# Changing a minibinder against LolA

The target is the outer membrane lipoprotein carrier protein LolA, from the Chryseobacterium group.

Target sequence: MNTKNLVLMLILFSTYGFSQKSDTVFIKKENGHKIYKIQNRTSDLYNDISNFKEFEKDNNEKISQIGLNSRWIRIHKYNGKYFLYGPCDWCNDTKFQLGDNSIQIRGCELKTYKIISAKKINQREYKIAYVPLSAKKRKTVLKIKEIDSQYNIYEFSYRDGIDRSKMLFIRDSDYKSFDIINNECKYEKSPELKFED

Starting minibinder: MKEIEFTEELFKKAFEFFEKKGNYRMYNRVKSLYKRYLKEGKLYIGEDGSVSTPDEPIILPAPPREQLKEFVKSLK

This is the structural model for those sequences.
Amino acid sequence: MNTKNLVLMLILFSTYGFSQKSDTVFIKKENGHKIYKIQNRTSDLYNDISNFKEFEKDNNEKISQIGLNSRWIRIHKYNGKYFLYGPCDWCNDTKFQLGDNSIQIRGCELKTYKIISAKKINQREYKIAYVPLSAKKRKTVLKIKEIDSQYNIYEFSYRDGIDRSKMLFIRDSDYKSFDIINNECKYEKSPELKFED
Amino acid sequence: MKEIEFTEELFKKAFEFFEKKGNYRMYNRVKSLYKRYLKEGKLYIGEDGSVSTPDEPIILPAPPREQLKEFVKSLK
Repeated sequence: MNTKNLVLMLILFSTYGFSQKSDTVFIKKENGHKIYKIQNRTSDLYNDISNFKEFEKDNNEKISQIGLNSRWIRIHKYNGKYFLYGPCDWCNDTKFQLGDNSIQIRGCELKTYKIISAKKINQREYKIAYVPLSAKKRKTVLKIKEIDSQYNIYEFSYRDGIDRSKMLFIRDSDYKSFDIINNECKYEKSPELKFED
Repeated sequence: MKEIEFTEELFKKAFEFFEKKGNYRMYNRVKSLYKRYLKEGKLYIGEDGSVSTPDEPIILPAPPREQLKEFVKSLK
């Protein structure tokens, strides 16, 4: 056995292991771009997904006393499992911040609403009435319901303009319990993955 | 803070900046801002990457705002 060849194989083996290719799993290819599952909890994508820097601080003592967390991150169901998602279009990355005085909802832009009332309906369900800050004061209700206690998944039902939306959320603090599905976003029209929710 | 008024030419530069970097998430964000510009007639961008209409700020997610800051720096 050639000692030089053995050392070269060990170096190549170490380099390959260091690349961590097993932490990124191909899901599908769409129009020449790829969608991956990210399993490595140290991925920089977690920093983007958990980022709330654009949100204004608000007191959250009253919200906390009824058992609601302040910060919420969108989650999706895919092939029977829950995933965080790195979309091609940031308009598809929704976040909520619930405070004593306001709800802040970030889709394409961050919008702030004034809270009228917040109450716990039962052990798994909450209702928050809110109005826009604009001159038009159309009252809206956000319903929050825990739908999967094993993974602490909540369904938010709310109005976005004239349409009502239902979306799945987790508490900000739970974000590292889930893998990320990342859309490569190689082209301006890279389609988003279709989820079950 | 200094604000720069968006023009058709400035949007063209923004599209080129992010396309050259292969940053299509930001390319799509600029496309959304351009649609807002066509609707509002005027948009402004600050040195910190903040964007506003004449009447109010447009509050962007932190990653887009920080990346627009880098675009503004590139104009100097």

All structures and effects described here are computed predictions, unconfirmed by experiment.

## Design 1: Ile59→Ser

Changing the binder's Ile59→Ser has a negative predicted effect. In the parent sequence, this loop residue rests against the target's Leu110, and their backbones share a hydrogen bond. With serine, the model cannot place the binder reliably. A small polar side chain probably gives the leucine too little hydrophobic surface, and Ile59 stays.

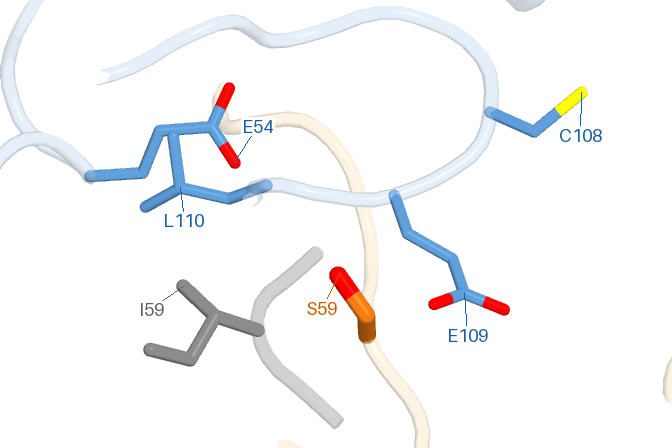
Ile59→Ser near the target's Glu54, Glu109 and Leu110, with the old side chain gray, the new one orange and target residues blue. These views use one predicted model apiece and draw its polar contacts as dashes; a bond that most other predictions lack is treated as absent in the text.

## Design 2: Arg25→Phe

The predicted effect of Arg25→Phe, in the binder's second helix, is negative. Arginine lies against the target's Cys88, Trp90 and Cys185, hydrogen bonding to Asn182 and the backbones of Pro87 and Asn183. Phenylalanine has neither its charge nor its donors, which may explain why no dependable complex emerges. Arg25 remains.

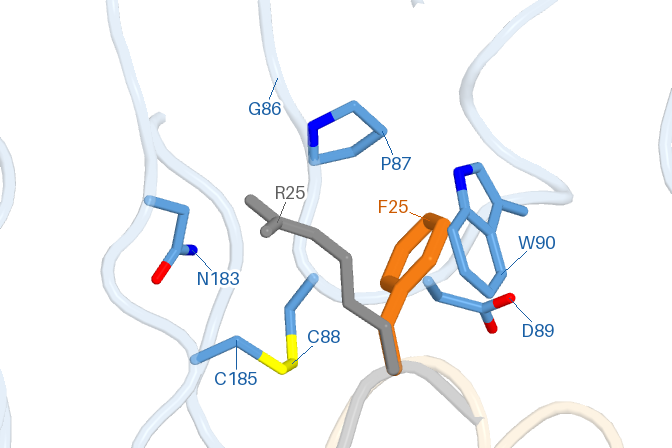
Arg25→Phe, laid onto the parent's pose, near the target's Pro87, Cys88, Trp90, Asn183 and Cys185.

## Design 3: Ile59→His

Ile59→His gives a negative predicted effect, and the binder's placement becomes uncertain. Histidine could in principle make the same backbone bond to the target's Leu110, so its flat, polar ring is the likely difficulty. The parent sequence is unchanged.

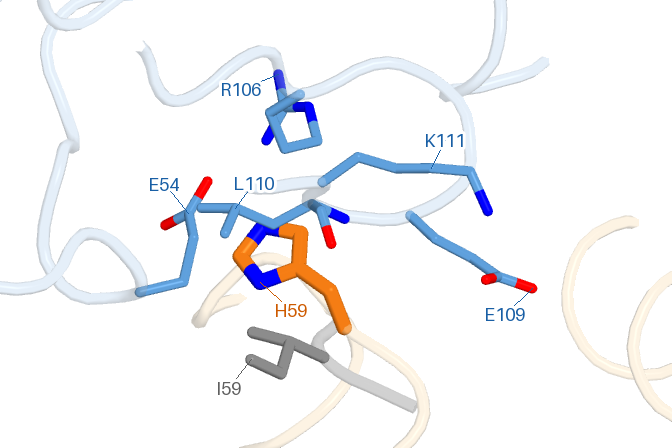
Ile59→His, laid onto the parent's pose, near the target's Glu109, Leu110 and Lys111.

## Design 4: Arg36→Glu and Pro64→Ala

Together, Arg36→Glu and Pro64→Ala have a negative predicted effect. Arg36, in the second helix, forms a salt bridge with the target's Glu109, while Pro64, in the third, touches the target's Trp90. The variant has no reliable docked structure. Putting an acid opposite Glu109 could cause repulsion, but the changes cannot be judged separately. Both are dropped.

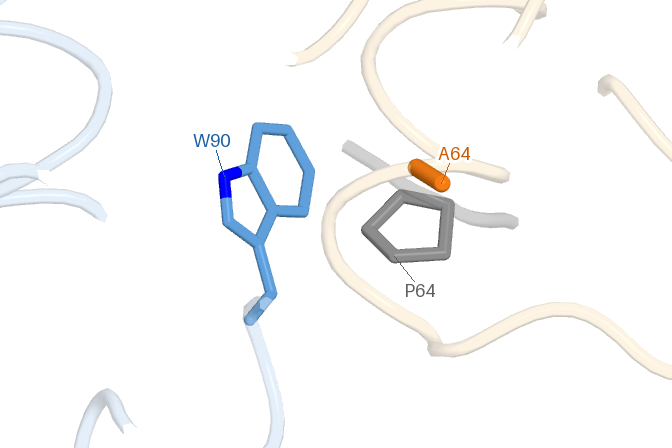
Pro64→Ala beside the target's Trp90.

## Design 5: Asn28→Tyr

For Asn28→Tyr, the predicted effect is about neutral. The binder's asparagine touches the target's Glu188 and hydrogen bonds to its backbone. Tyrosine preserves both interactions, reaches Cys88, Asp89 and Cys185, and bonds to the backbone of Ser190. The extra contacts bring no evident gain, so Asn28 stays.

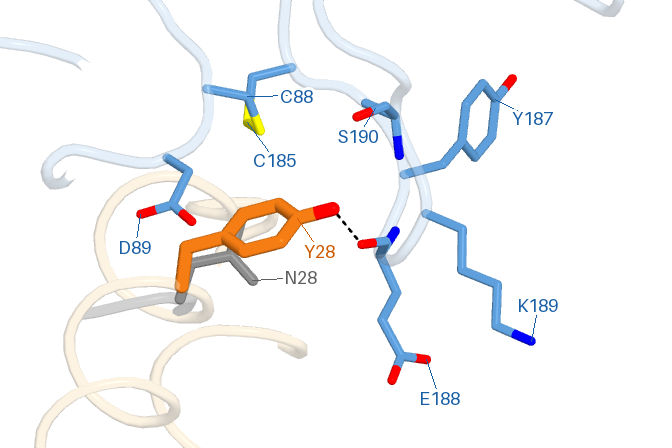
Asn28→Tyr among the target's Cys88, Asp89, Cys185, Glu188 and Ser190.

## Design 6: Arg29→Gln

Arg29→Gln has a strongly positive predicted effect. In the second helix, arginine hydrogen bonds to the backbone of the target's Cys108, whereas glutamine only grazes Trp90. The binder's Arg25 also loses its bond to the target's Asn182.

These contacts do not explain the gain. Perhaps a shorter, uncharged side chain is easier to accommodate here. This design becomes the parent sequence.

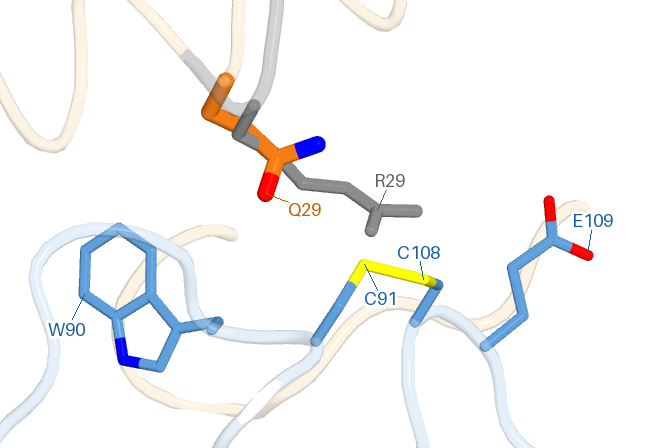
Arg29→Gln near the target's Trp90, Cys91, Cys108 and Glu109.

## Design 7: Arg25→Tyr and Asn28→Gln

Combining Arg25→Tyr with Asn28→Gln produces a large negative predicted effect. In the parent sequence, Arg25 bonds to the target backbone at Pro87 and Asn183, and Asn28 does so at Glu188. The variant cannot be positioned with confidence. The earlier phenylalanine result makes the ring at 25 a suspect, though glutamine may contribute. Neither is kept.

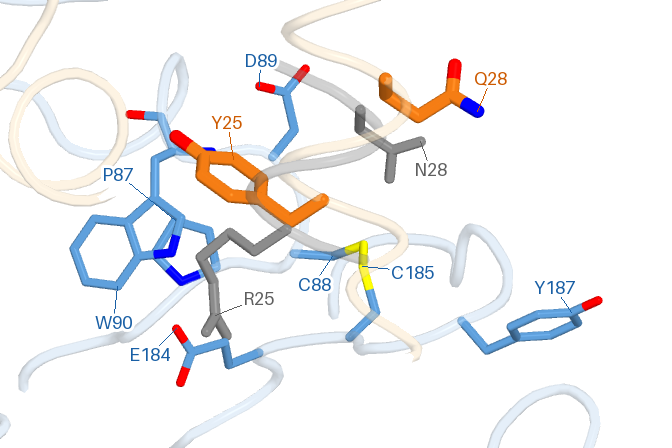
Arg25→Tyr and Asn28→Gln near the target's Pro87, Cys88, Asp89, Trp90 and Cys185.

## Design 8: Pro61→Trp and Glu66→Asp

The predicted effect of Pro61→Trp with Glu66→Asp is strongly negative. The binder's loop residue Pro61 sits against the target's Trp90 and Arg106, and Glu66, in the third helix, forms a salt bridge with the target's Lys53. No trustworthy complex results. Tryptophan may crowd the site, or the shorter aspartate may fall short of the lysine. The parent sequence stands.

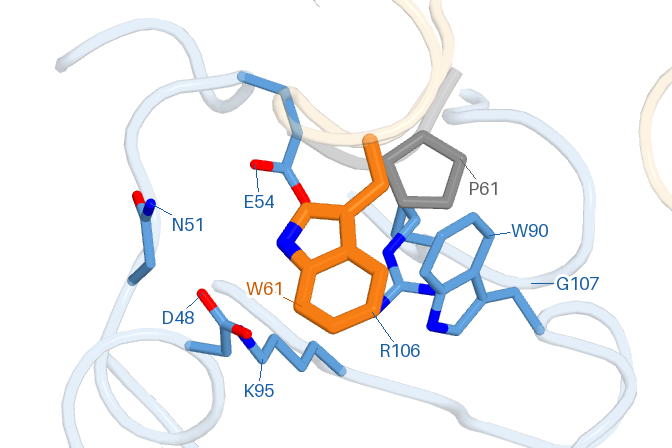
Pro61→Trp near the target's Asp48, Glu54, Trp90 and Arg106.

## Design 9: Arg25→Lys

Arg25→Lys leaves the prediction essentially unchanged. Lysine still lies along the target's Cys88, Trp90 and Cys185, but lacks arginine's backbone bonds to Pro87 and Asn183. This suggests that a long, flexible, positively charged side chain matters more than those particular bonds. Arginine is retained.

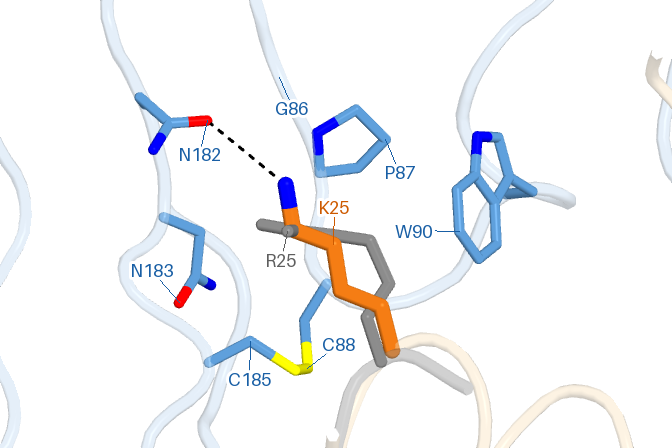
Arg25→Lys near the target's Pro87, Cys88, Trp90, Asn183 and Cys185.

## Design 10: Lys13→Gln and Ser32→Tyr

With Lys13→Gln and Ser32→Tyr, the predicted effect is positive. Position 13, in the first helix, has no lasting contact with the target before or after. Ser32, in the second helix, has none either, but tyrosine reaches the target's Cys91 and Cys108 and hydrogen bonds to Glu109.

A ring with a polar tip suits sulfur-containing side chains next to an acid. That is a plausible source of the gain, although neither change is tested alone. Both join the parent sequence.

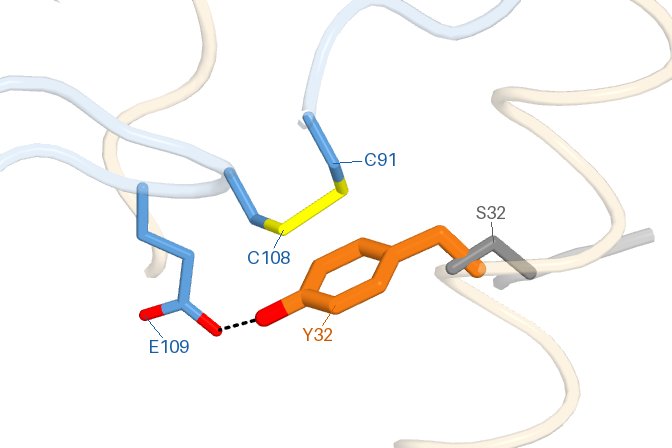
Ser32→Tyr beside the target's Cys91, Cys108 and Glu109.

## Design 11: Tyr32→Leu and Ile59→Thr

Tyr32→Leu paired with Ile59→Thr has a strongly negative predicted effect. Leucine only brushes the target's Asp89 and Cys91, giving up tyrosine's contact with Cys108 and bond to Glu109. Threonine maintains the packing and backbone bond with the target's Leu110 and also touches Glu54. The binder's Asn28 switches its backbone partner from the target's Cys88 to Glu188.

The clearest loss is at 32, but a more polar residue at 59 may also carry a cost. Both changes are discarded.

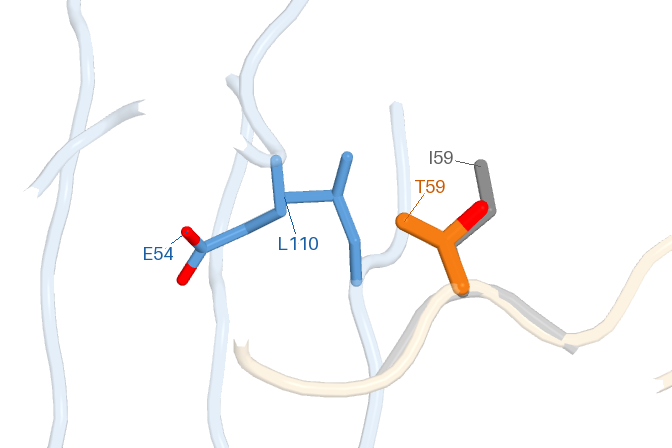
Ile59→Thr beside the target's Glu54 and Leu110.

## Design 12: Arg36→Trp and Glu66→Leu

A large negative predicted effect follows Arg36→Trp with Glu66→Leu. Tryptophan touches the target's Glu109 but cannot replace arginine's salt bridge. Glu66 by now only skims the target's Lys53, and leucine makes no persistent contact. The binder's Asn28 also loses its bond to the target's Cys88. The missing charge pair is a likely contributor, and the parent sequence is kept.

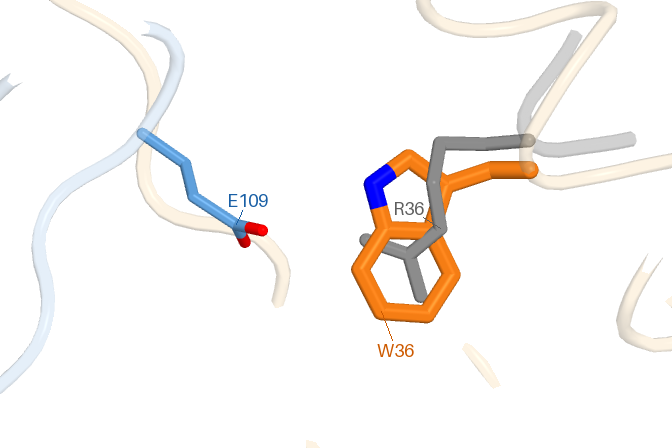
Arg36→Trp beside the target's Glu109.

## Design 13: Tyr24→Pro and Arg36→Met

For Tyr24→Pro plus Arg36→Met, the predicted effect is strongly negative. Tyr24, in the second helix, covers the target's loop from Cys185 to Glu188. Proline removes that broad surface and may distort the helix, while methionine has no charge to offer the target's Glu109. Either could explain why the model finds no convincing arrangement, and neither carries forward.

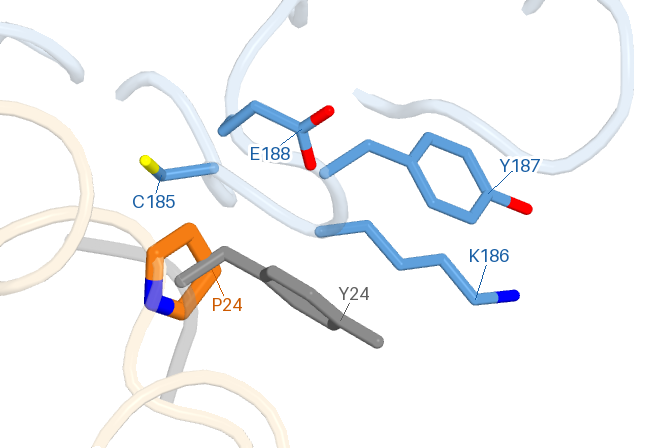
Tyr24→Pro beside the target's Cys185, Lys186, Tyr187 and Glu188.

## Design 14: Gly22→Leu and Arg25→Met

Gly22→Leu and Arg25→Met together give a strongly negative predicted effect. Loop position 22 makes no stable target contact with either residue. Methionine preserves the packing against the target's Cys88, Trp90 and Cys185 but loses the backbone bonds to Pro87 and Asn183. The salt bridge from the binder's Lys31 to the target's Glu188 disappears too.

Lysine is tolerated with the same packing, which hints that charge matters at 25. Replacing a flexible glycine could also strain the loop. The parent sequence keeps both residues.

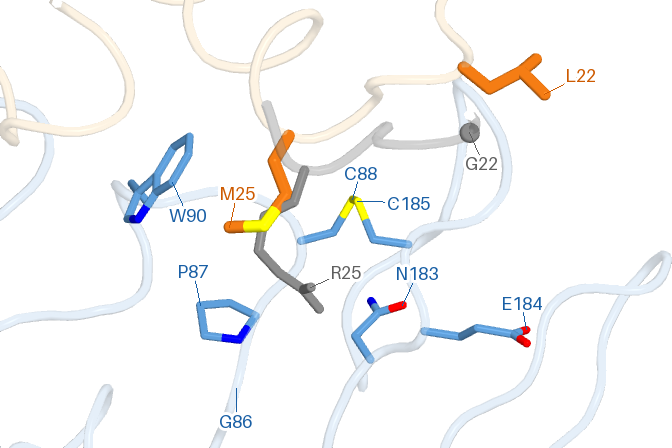
Arg25→Met and Gly22→Leu, with the target's Pro87, Cys88, Trp90, Asn183 and Cys185.

## Design 15: Tyr24→Val

On its own, Tyr24→Val has a large negative predicted effect. Valine touches the same target stretch, Cys185 to Glu188. Further along the binder's helix, however, Asn28 loses its bond to the target's Cys88, and Tyr32 loses contact with Cys91. The larger ring may help seat the whole helix, so Tyr24 stays.

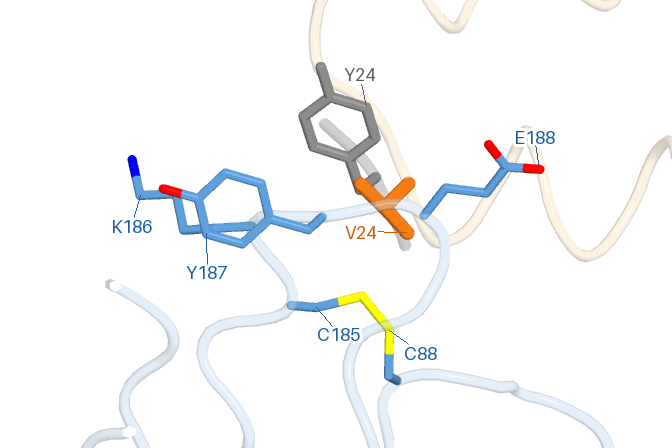
Tyr24→Val near the target's Cys88 and the stretch from Cys185 to Glu188.

## Design 16: Pro61→Arg and Pro64→Asp

The predicted effect of Pro61→Arg with Pro64→Asp is positive. Arginine keeps proline's contacts with the target's Trp90 and Arg106 and adds a salt bridge to Asp48, though it brings like charges together at Arg106. Asp64 has little contact with Trp90, and the binder's Pro63 loses its own. Meanwhile, the binder's Arg25 gains a bond to the target's Gly86 backbone, and its Ala62 settles against the target's Lys53.

The new salt bridge may outweigh the repulsion, but the changes are not separated. Both are kept.

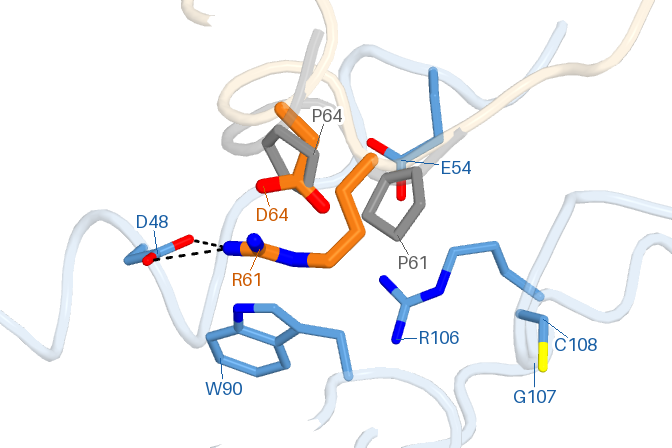
Pro61→Arg and Pro64→Asp near the target's Asp48, Trp90 and Arg106.

## What the predictions favor against LolA

Design 16 is the best overall, with a confidently modelled interface and a large predicted gain over the start. It carries Lys13→Gln, Arg29→Gln, Ser32→Tyr, Pro61→Arg and Pro64→Asp.

Final minibinder: MKEIEFTEELFKQAFEFFEKKGNYRMYNQVKYLYKRYLKEGKLYIGEDGSVSTPDEPIILRAPDREQLKEFVKSLK

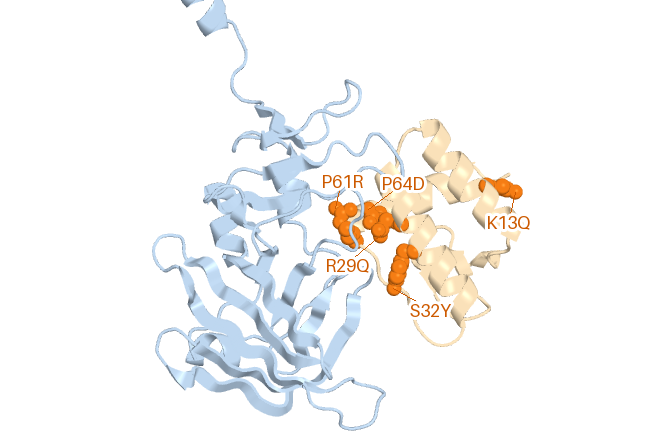
The final complex, with the target pale blue, the binder pale orange and side chains that differ from the start as orange spheres.

The binder's second helix carries much of the interface. The predictions favor a large aromatic residue at 24, against the target's Lys186 to Glu188, and arginine or lysine at 25, beside its Cys88, Trp90 and Cys185. They prefer glutamine to arginine at 29, while extra bulk at 28 adds little. Around the target's Glu109, they favor tyrosine at 32 and arginine at 36, though that evidence comes from paired changes.

In the binder's later loop, the predictions favor hydrophobic isoleucine at 59, against the target's Leu110. They also favor arginine at 61, reaching the target's Asp48, at least when aspartate occupies 64.

They argue against shrinking Tyr24, putting a ring at 25, or placing serine or histidine at 59. Every design that removes the positive charge at 25 or 36 also fares worse, so those charges look worth preserving.